# An antibody Fv against a helix-and-loop site on a deaminase

This site on 2-iminobutanoate/2-iminopropanoate deaminase poses a mixed chemical problem. Its helices expose nonpolar side chains among amides and charged groups, beside a polar loop segment. A binder has to cover the nonpolar surface without burying polar groups that lack a partner.

Target sequence: MFKVIQTNKVASPLGPYVQGSIFNNIMFISGQIGLNKKYNFLNKNITEETMFILNNINHILQEGEFKVNNIIKTTVYVTDIHDLKKINIAYENFFLNHNSKFPTRSCVQVVNLPYGANLEIEAIAMKNL

Starting Fv: VH: EVQLVESGGGLVQPGGSLRLSCAASGFSIVDSVMSWVRQAPGKGLEWVSVIQINGDTNYADSVKGRFTISRHNSKNTLYLQMNSLRAEDTAVYYCARGGMEDQVWGQGTTVTVSS VL: DIVMTQSPSFLSASVGDRVTITCRASQGIWLWVAWYQQKPGKAPKLLIYAADFQESGVPSRFSGSGSGTEFTLTISSLQPEDFATYYCQQYLLNFQPTFGQGTKLEIK

The predicted pose of the binder on its target:
């Protein structure tokens, strides 16, 4: 069954997309950037930006009754690949604090991200049927 | 179902040693962040030690050098080796899955350090 | 160490009341605060983490808010089973976790 996921604990979509969608046991989570629900950018420190983004992903997961350990894939978009070491520290801590092994991951440097963001992360999660 | 059961508490004299055990069922402890938290009689909660999924450990300053957290994978059991015990180590000791999602606590085991 | 200061230390309220407990951190901890409930003789129970993220199975009357150094736990309509001591905890990356001193909530 198809289901749209939206929560008021994360910034509302700033365009023609949903925060997440579920088809059967698979959830697709739109890319999150360092923007809180009051539209303030949280981009002063890449480590804090990373943890904020992952926490937003978790709010979307919980709204759909998924857990962090259901994440099977992330894609990390950065504007400066040299930030990856700091991002990895926060990223590792997030998954470990949620009793989760690491999902598969791609990381790419891009020219720009929406609203001048330094980091965007999207995720795919899957539950057992 | 997920369950944690502590054991090994008791009365011990100052300077003595004690090993606490925490048997886990319903999940694998090597796949989880595991912690010890204590509570002295009539007092608040105090974090004691953590072991991360990758095996990294950390300790509160009050116990560093005296306490050692460890785990036995095939027994699915967490341990806290407590050496050079002091009166201020008297507390109920809880083991917990220390992550924030689906957190689980044991019922605690009591350690009393007294002459 | 990051010191967490709770207020009030003791709170008395009636069933149906809205109750607010605050916790202040000695330095910025952004969103990394958790709230626990502990009943006498029992292990603590996690209610809220990451400032406002409700743990599974926690009644909707419990909510959290705040960021930076100041955080609140709110019980929107107090129930008889909410008699307990409540603790905040910080878990900022690369710092030892520390608990507040607790707030004892009595009903009536």
């Amino acid at each position: 069954m198809f289901k749209v996921i939206q929560t008021n604990k994360v910034a509302s979509p700033l365009g023609p997309y949903v925060q997440g969608s579920i088809f059967n046991n698979i959830m697709f989570i739109s890319g999150q950037i360092g923007l809180n629900k009051k539209y303030n950018f949280l981009n002063k420190n890449i480590t804090e930006e990373t943890m904020f983004i992952l926490n937003n992903i978790n709010h979307i997961l919980q709204e759909g009754e998924f857990k962090v350990n259901n994440i099977i894939k992330t894609t990390v978009y950065v504007t400066d690949i040299h930030d990856l070491k700091k991002i990895n520290i926060a990223y590792e801590n997030f998954f470990l604090n949620h009793n989760s092994k690491f999902p598969t991951r791609s990381c790419v440097q891009v020219v720009n991200l929406p609203y001048g963001a330094n980091l965007e992360i999207e995720a795919i999660a899957m539950k057992n049927l | 179902e997920v369950q944690l059961v502590e054991s090994g508490g008791g009365l011990v004299q100052p300077g003595g040693s004690l090993r606490l055990s925490c048997a886990a069922s319903g999940f694998s402890i090597v796949d989880s962040v595991m912690s010890w938290v204590r509570q002295a009689p009539g007092k608040g909660l105090e974090w004691v030690s953590v072991i991360q999924i990758n095996g990294d450990t950390n300790y509160a300053d009050s116990v560093k050098g005296r306490f050692t957290i460890s785990r036995h994978n095939s027994k699915n059991t967490l341990y806290l080796q407590m050496n050079s015990l002091r009166a201020e180590d008297t507390a109920v000791y809880y083991c917990a899955r220390g992550g924030m999602e689906d957190q689980v606590w044991g019922q605690g085991t009591t350690v009393t350090v007294s002459s | 160490d990051i010191v967490m200061t709770q207020s009030p230390s003791f709170l008395s309220a009636s069933v149906g009341d809205r109750v607010t407990i605050t916790c202040r951190a000695s330095q910025g901890i952004w969103l990394w605060v958790a709230w626990y409930q502990q009943k006498p003789g029992k292990a603590p129970k996690l209610l809220i983490y990451a400032a406002d993220f409700q743990e599974s199975g926690v009644p909707s009357r419990f909510s959290g808010s705040g960021s930076g150094t100041e955080f609140t736990l709110t019980i929107s309509s107090l129930q008889p089973e909410d008699f307990a001591t409540y603790y905040c905890q910080q878990y900022l990356l690369n710092f030892q976790p520390t608990f507040g001193q607790g707030t004892k909530l009595e009903i009536k």

All structures and changes in binding described here are computed, and none has been checked by experiment. Numbering is sequential along each chain, not an antibody scheme. Binder residues are marked VH or VL, and unmarked residues belong to the target.

Initially, VH meets the loop residues Lys67, Asn99 and Lys101, while VL lies along the helices, touching Met51, Asn58, His59, Gln62 and Asn93, among others. Each variant is built from, and compared with, the best design so far.

## CDR-H3 and the light-chain loops

VH M100Y is predicted to stabilize the complex. VH Met100 forms a backbone hydrogen bond with Asn97, whereas the tyrosine has no steady target contact in this model. Elsewhere, VL Leu31 gains Met51 and VL Tyr49 bonds to Gln62, while VH Glu101 loses its packing against His98. The benefit may therefore be indirect. The mutation is kept.

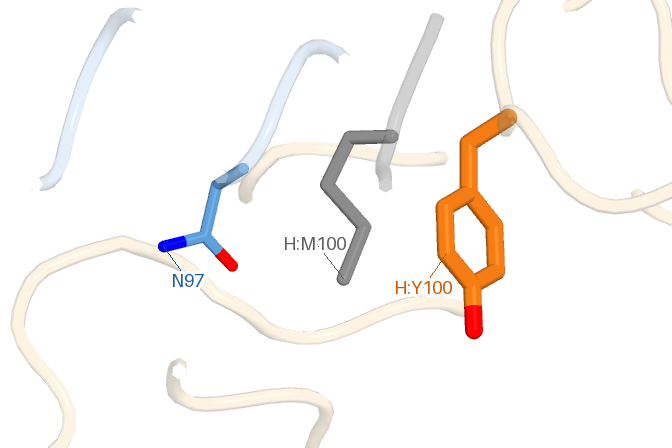
VH M100Y near Asn97, with the old side chain in gray, the new one in orange and target residues in blue. Dashes in these pictures mark polar contacts in a single prediction; a bond that most other predictions lack is treated as absent in the text.

VL Y91P/L92K is predicted to destabilize the complex severely. Both original CDR-L3 residues only graze Asn97, and VL Leu92 also brushes Asn93. The variant cannot be placed reliably, so contacts offer no explanation. Proline may distort the loop, or lysine may bring an unpaired charge.

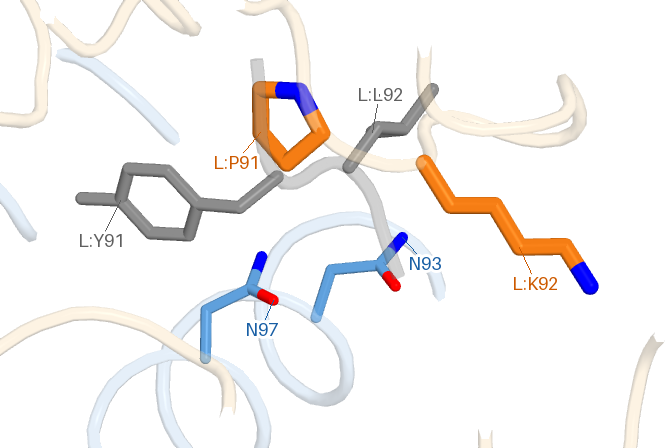
VL Y91P/L92K with target Asn93 and Asn97.

With VL W30V/L92F, the prediction is a more stable complex. The pose shifts: VL Trp30 lay against Met51, Ile89, Ala90 and Asn93, while the smaller valine sits on Glu48, Met51 and Phe52. VL Phe92 reaches Met51, whose flexible sulfur-containing side chain suits aromatic partners. VL Trp32 loses Asn93 and Phe94, and VL Leu31 leaves Met51, but VH Val33 and VH Ile53 engage Asn99. Redistributing bulk plausibly seats both chains better. The mutations carry forward together.

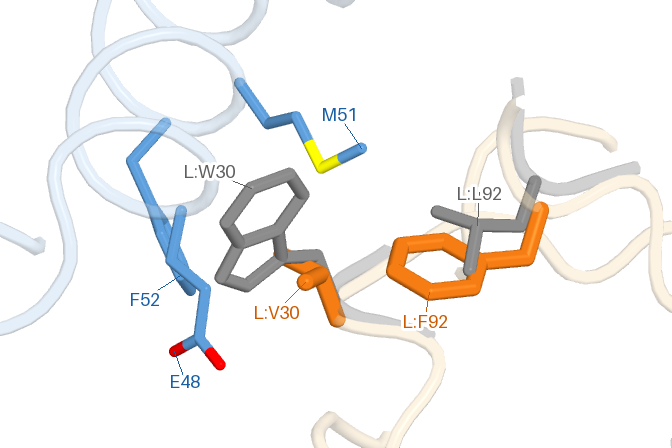
VL W30V/L92F beside Glu48, Met51 and Phe52, with the old binder overlaid on the new pose.

## Around the target's Asn99 loop

VH G99N with VL W32Y is predicted to destabilize the complex. VL Tyr32 covers Met51 as the tryptophan did. In CDR-H3, the backbone hydrogen bond from VH Gly99 to Asn99 gives way to packing and a bond to the Leu96 backbone. VH Val33 and VH Ile53 also lose Asn99, suggesting that the added side chain disturbs the fit around this loop.

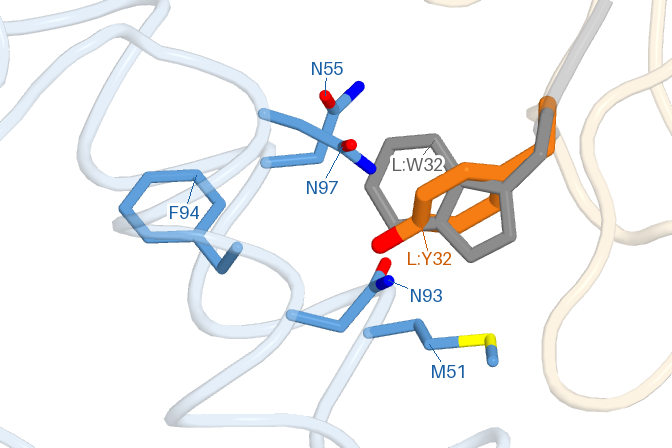
VL W32Y among Met51, Asn55, Asn93, Phe94 and Asn97.

A large destabilization is predicted for VH G99N with VL N94V. VL Asn94 has little contact with Ile89, and the valine has no lasting contact at all. VH Asn99 rests against His98 and Asn99, but the backbone bonds to Asn99 from both VH position 99 and VH Glu101 disappear. Packing seems a poor substitute for them.

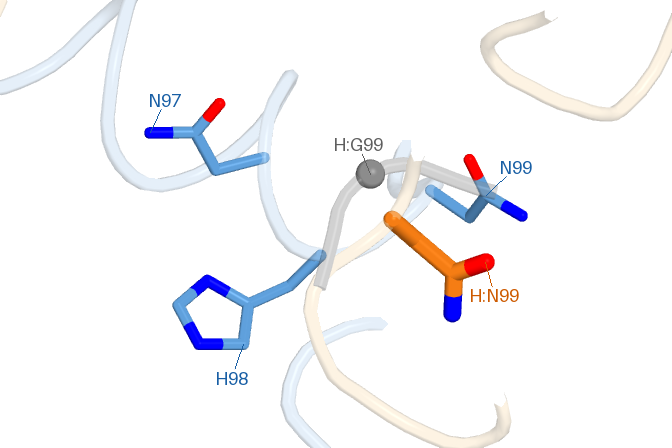
VH G99N beside target Asn97, His98 and Asn99.

VH D31N/G99L is also predicted to destabilize the complex strongly. Neutralizing VH Asp31 in CDR-H1 removes its salt bridge to Lys101. VH Leu99 leans on Asn97, and the same backbone bonds to Asn99 vanish, although VH Ser32 gains a bond there. Either mutation could account for the cost.

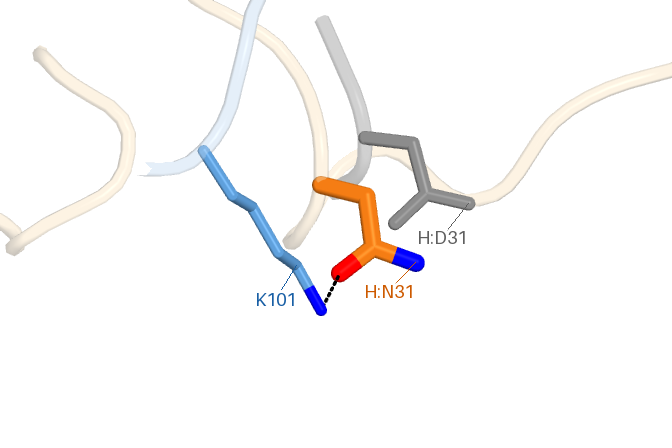
VH D31N near target Lys101.

For VH V33P with VL Y49L, the complex is predicted to be far less stable, and no dependable pose emerges. VH Val33 bonds to Asn99 through its backbone, and the framework residue VL Tyr49 bonds to Gln62. Proline lacks a backbone NH and leucine lacks a hydroxyl, so both interactions may be forfeited.

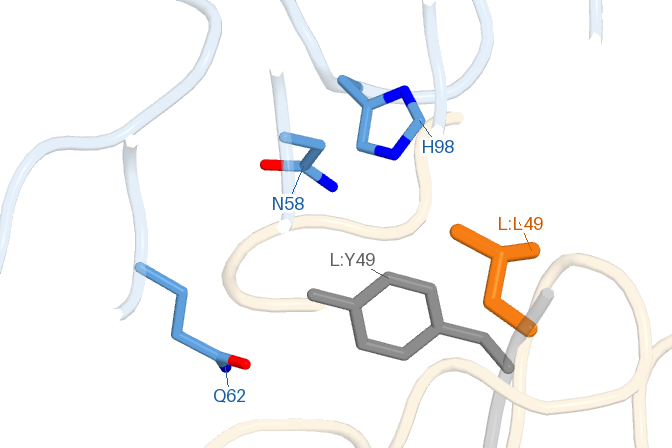
VL Y49L with target Asn58, Gln62 and His98.

VH G98D with VL V30I is predicted to destabilize the complex greatly. VH Gly98 lies at the edge of Asn99, and the aspartate finds no steady partner, while VH Gly99 and VH Glu101 lose their backbone bonds to Asn99. Replacing glycine may reshape CDR-H3. VL Ile30, meanwhile, keeps Glu48 and Met51 but loses Phe52.

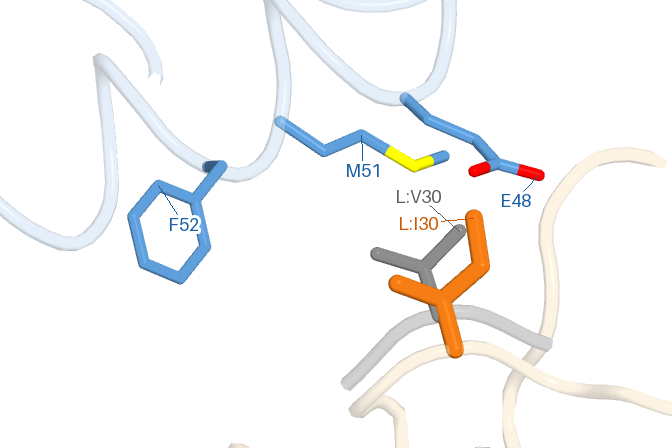
VL V30I beside Glu48, Met51 and Phe52.

## The CDR-L1 helix contact and the heavy-chain loops

VL L31N is predicted to make the complex less stable. The leucine packs against Phe52 and Asn55, whereas the asparagine only forms a hydrogen bond with Asn55. An amide that could equally bond to water probably cannot repay the lost cover over an aromatic ring.

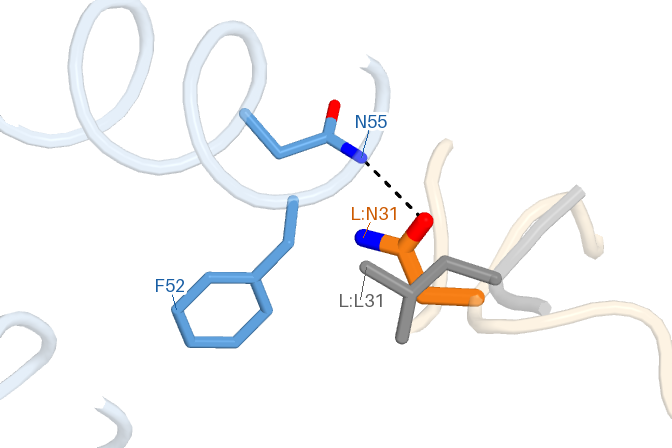
VL L31N beside Phe52 and Asn55.

VH S32Y with VL W32Y is predicted to stabilize the complex. VH Ser32 scarcely reaches Asn99, but the tyrosine packs against it, while VL Tyr32 preserves the Met51 contact. The new CDR-H1 packing is a plausible source of the gain, though neither mutation is tested alone. Both are retained.

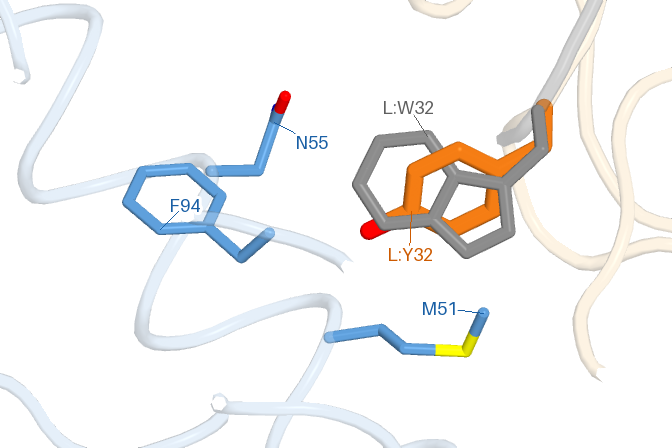
VL W32Y beside Met51, Asn55 and Phe94.

On its own, VH G99N is predicted to destabilize the complex sharply. The asparagine packs against Asn97, and the glycine's backbone bond to Asn99 is lost. This isolates the mutation, and suggests that the bond depends on glycine's small size or backbone freedom.

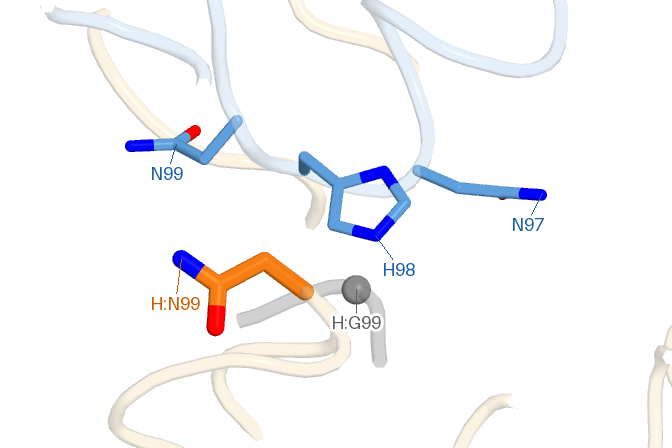
VH G99N with target Asn97, His98 and Asn99.

Predicted stability falls with VL L31P. The proline gives up the leucine's packing on Phe52 and Asn55 and merely skims Met51, and neighboring VL Val30 loses Phe52 too. As with asparagine here, uncovering Phe52 is a likely cost.

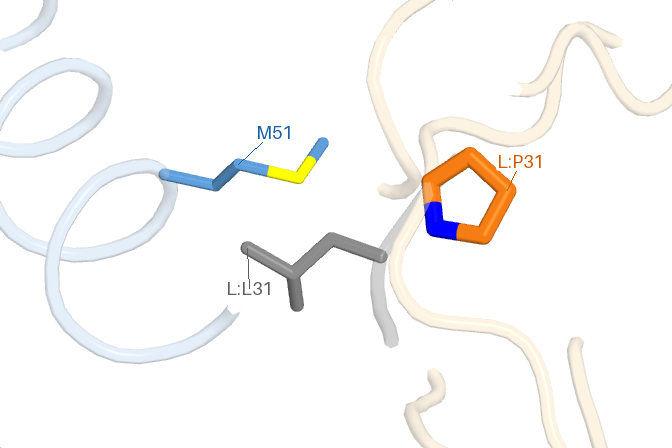
VL L31P near Met51, with the old binder overlaid on the new pose.

VH I53Y with VL V30L is predicted to leave the complex much less stable. In CDR-H2, VH Ile53 spans Asn99, Ser100 and Lys101. The tyrosine trades Asn99 for Leu96, and VH Val33 loses its bond to Asn99. VL Leu30, like isoleucine, misses Phe52. Either larger side chain may fit poorly.

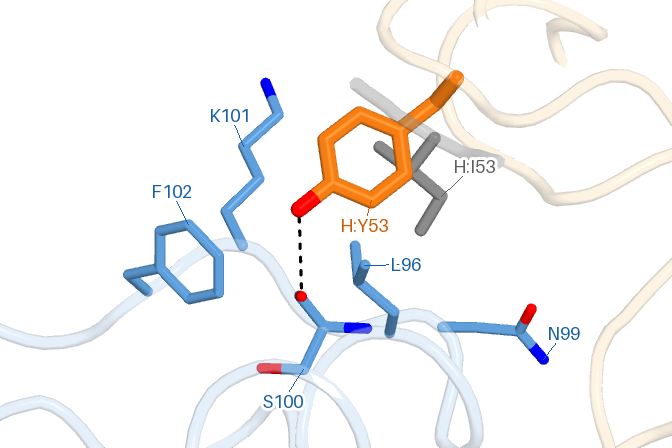
VH I53Y among Leu96, Asn99, Ser100, Lys101 and Phe102.

VH V33N with VL F95Y leaves predicted stability essentially unchanged. VH Asn33 keeps the backbone bond to Asn99 and adds a bond to the Leu96 backbone, which may only offset the cost of shedding water. VL position 95 has no steady target contact with either ring. The pair is not adopted.

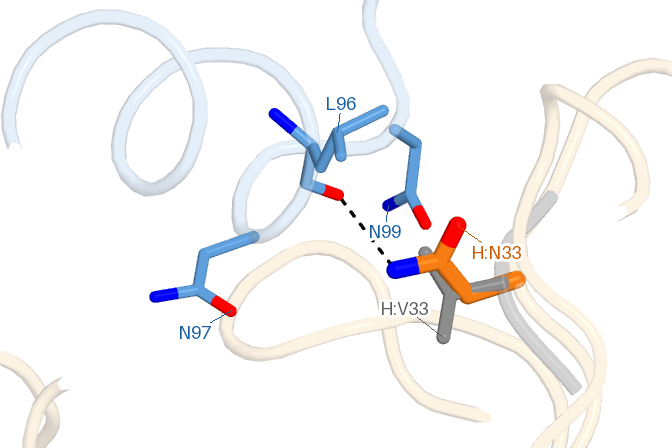
VH V33N beside Leu96, Asn97 and Asn99.

VH Y32N/G99T is predicted to destabilize the complex substantially. VH Asn32 still touches Asn99 and adds a hydrogen bond, while VH Thr99 bonds to the backbone of Leu96 and Asn97. However, the backbone bonds to Asn99 from VH position 99 and VH Glu101 are lost, as is the contact between VH Ile53 and Asn99. The new polar contacts apparently do not compensate.

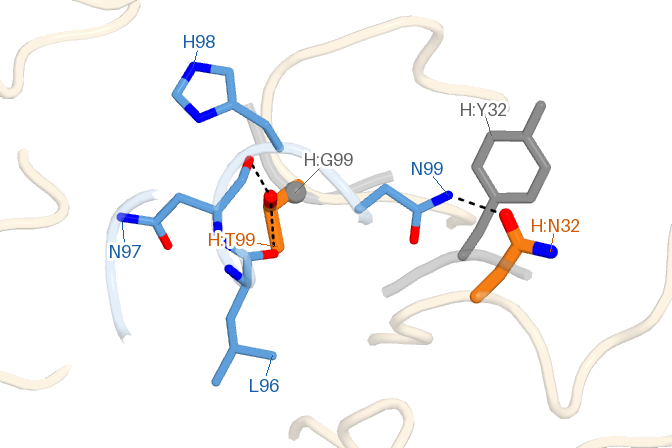
VH Y32N/G99T with target Leu96, Asn97, His98 and Asn99.

## The whole interface

The best design carries VH S32Y/M100Y and VL W30V/W32Y/L92F. It is predicted to form a far more stable complex than the starting Fv, with a confidently modelled interface.

Final Fv: VH: EVQLVESGGGLVQPGGSLRLSCAASGFSIVDYVMSWVRQAPGKGLEWVSVIQINGDTNYADSVKGRFTISRHNSKNTLYLQMNSLRAEDTAVYYCARGGYEDQVWGQGTTVTVSS VL: DIVMTQSPSFLSASVGDRVTITCRASQGIVLYVAWYQQKPGKAPKLLIYAADFQESGVPSRFSGSGSGTEFTLTISSLQPEDFATYYCQQYFLNFQPTFGQGTKLEIK

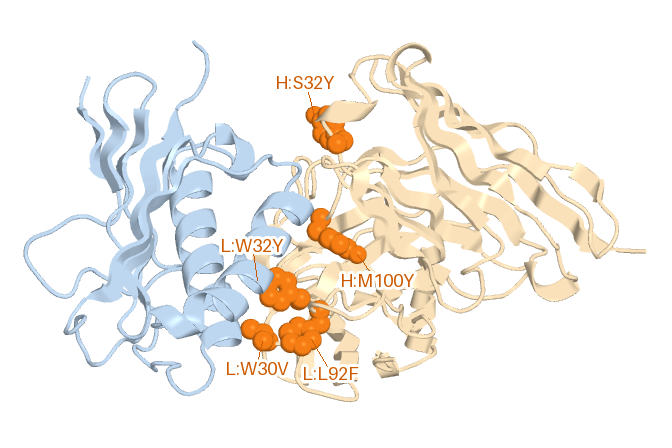
The final complex, with the target in pale blue, the binder in pale orange and side chains that differ from the start as orange spheres.

At the target loop, the predictions favor backbone hydrogen bonds to Asn99 from VH Val33, Gly99 and Glu101, with VH Tyr32 and Ile53 packed around it. In this model VH Tyr100 also packs against Asn97 and bonds to its backbone. Glycine is preferred at VH 99, since every variant replacing it loses the bond there and fares worse.

On the helices, the predictions favor nonpolar cover for Met51 and Phe52: a compact valine at VL 30, leucine at VL 31, and aromatic rings at VL 32 and 92. VL Phe53 packs along Asn55, Asn58, His59 and Gln62. Polar partners complete the interface, with VL Tyr49 at Gln62, VL Asp52 at His59 and VH Asp102 at Lys67. VH Asp56 sits near the like-charged Glu92, a possible repulsion that no mutation tests directly.

The predictions argue against side chains at VH 99 and against trading Phe52 packing for a hydrogen bond. On evidence from paired mutations only, they also discourage replacing VH Gly98, enlarging VL 30 or VH 53, and placing proline at VH 33 or VL 91.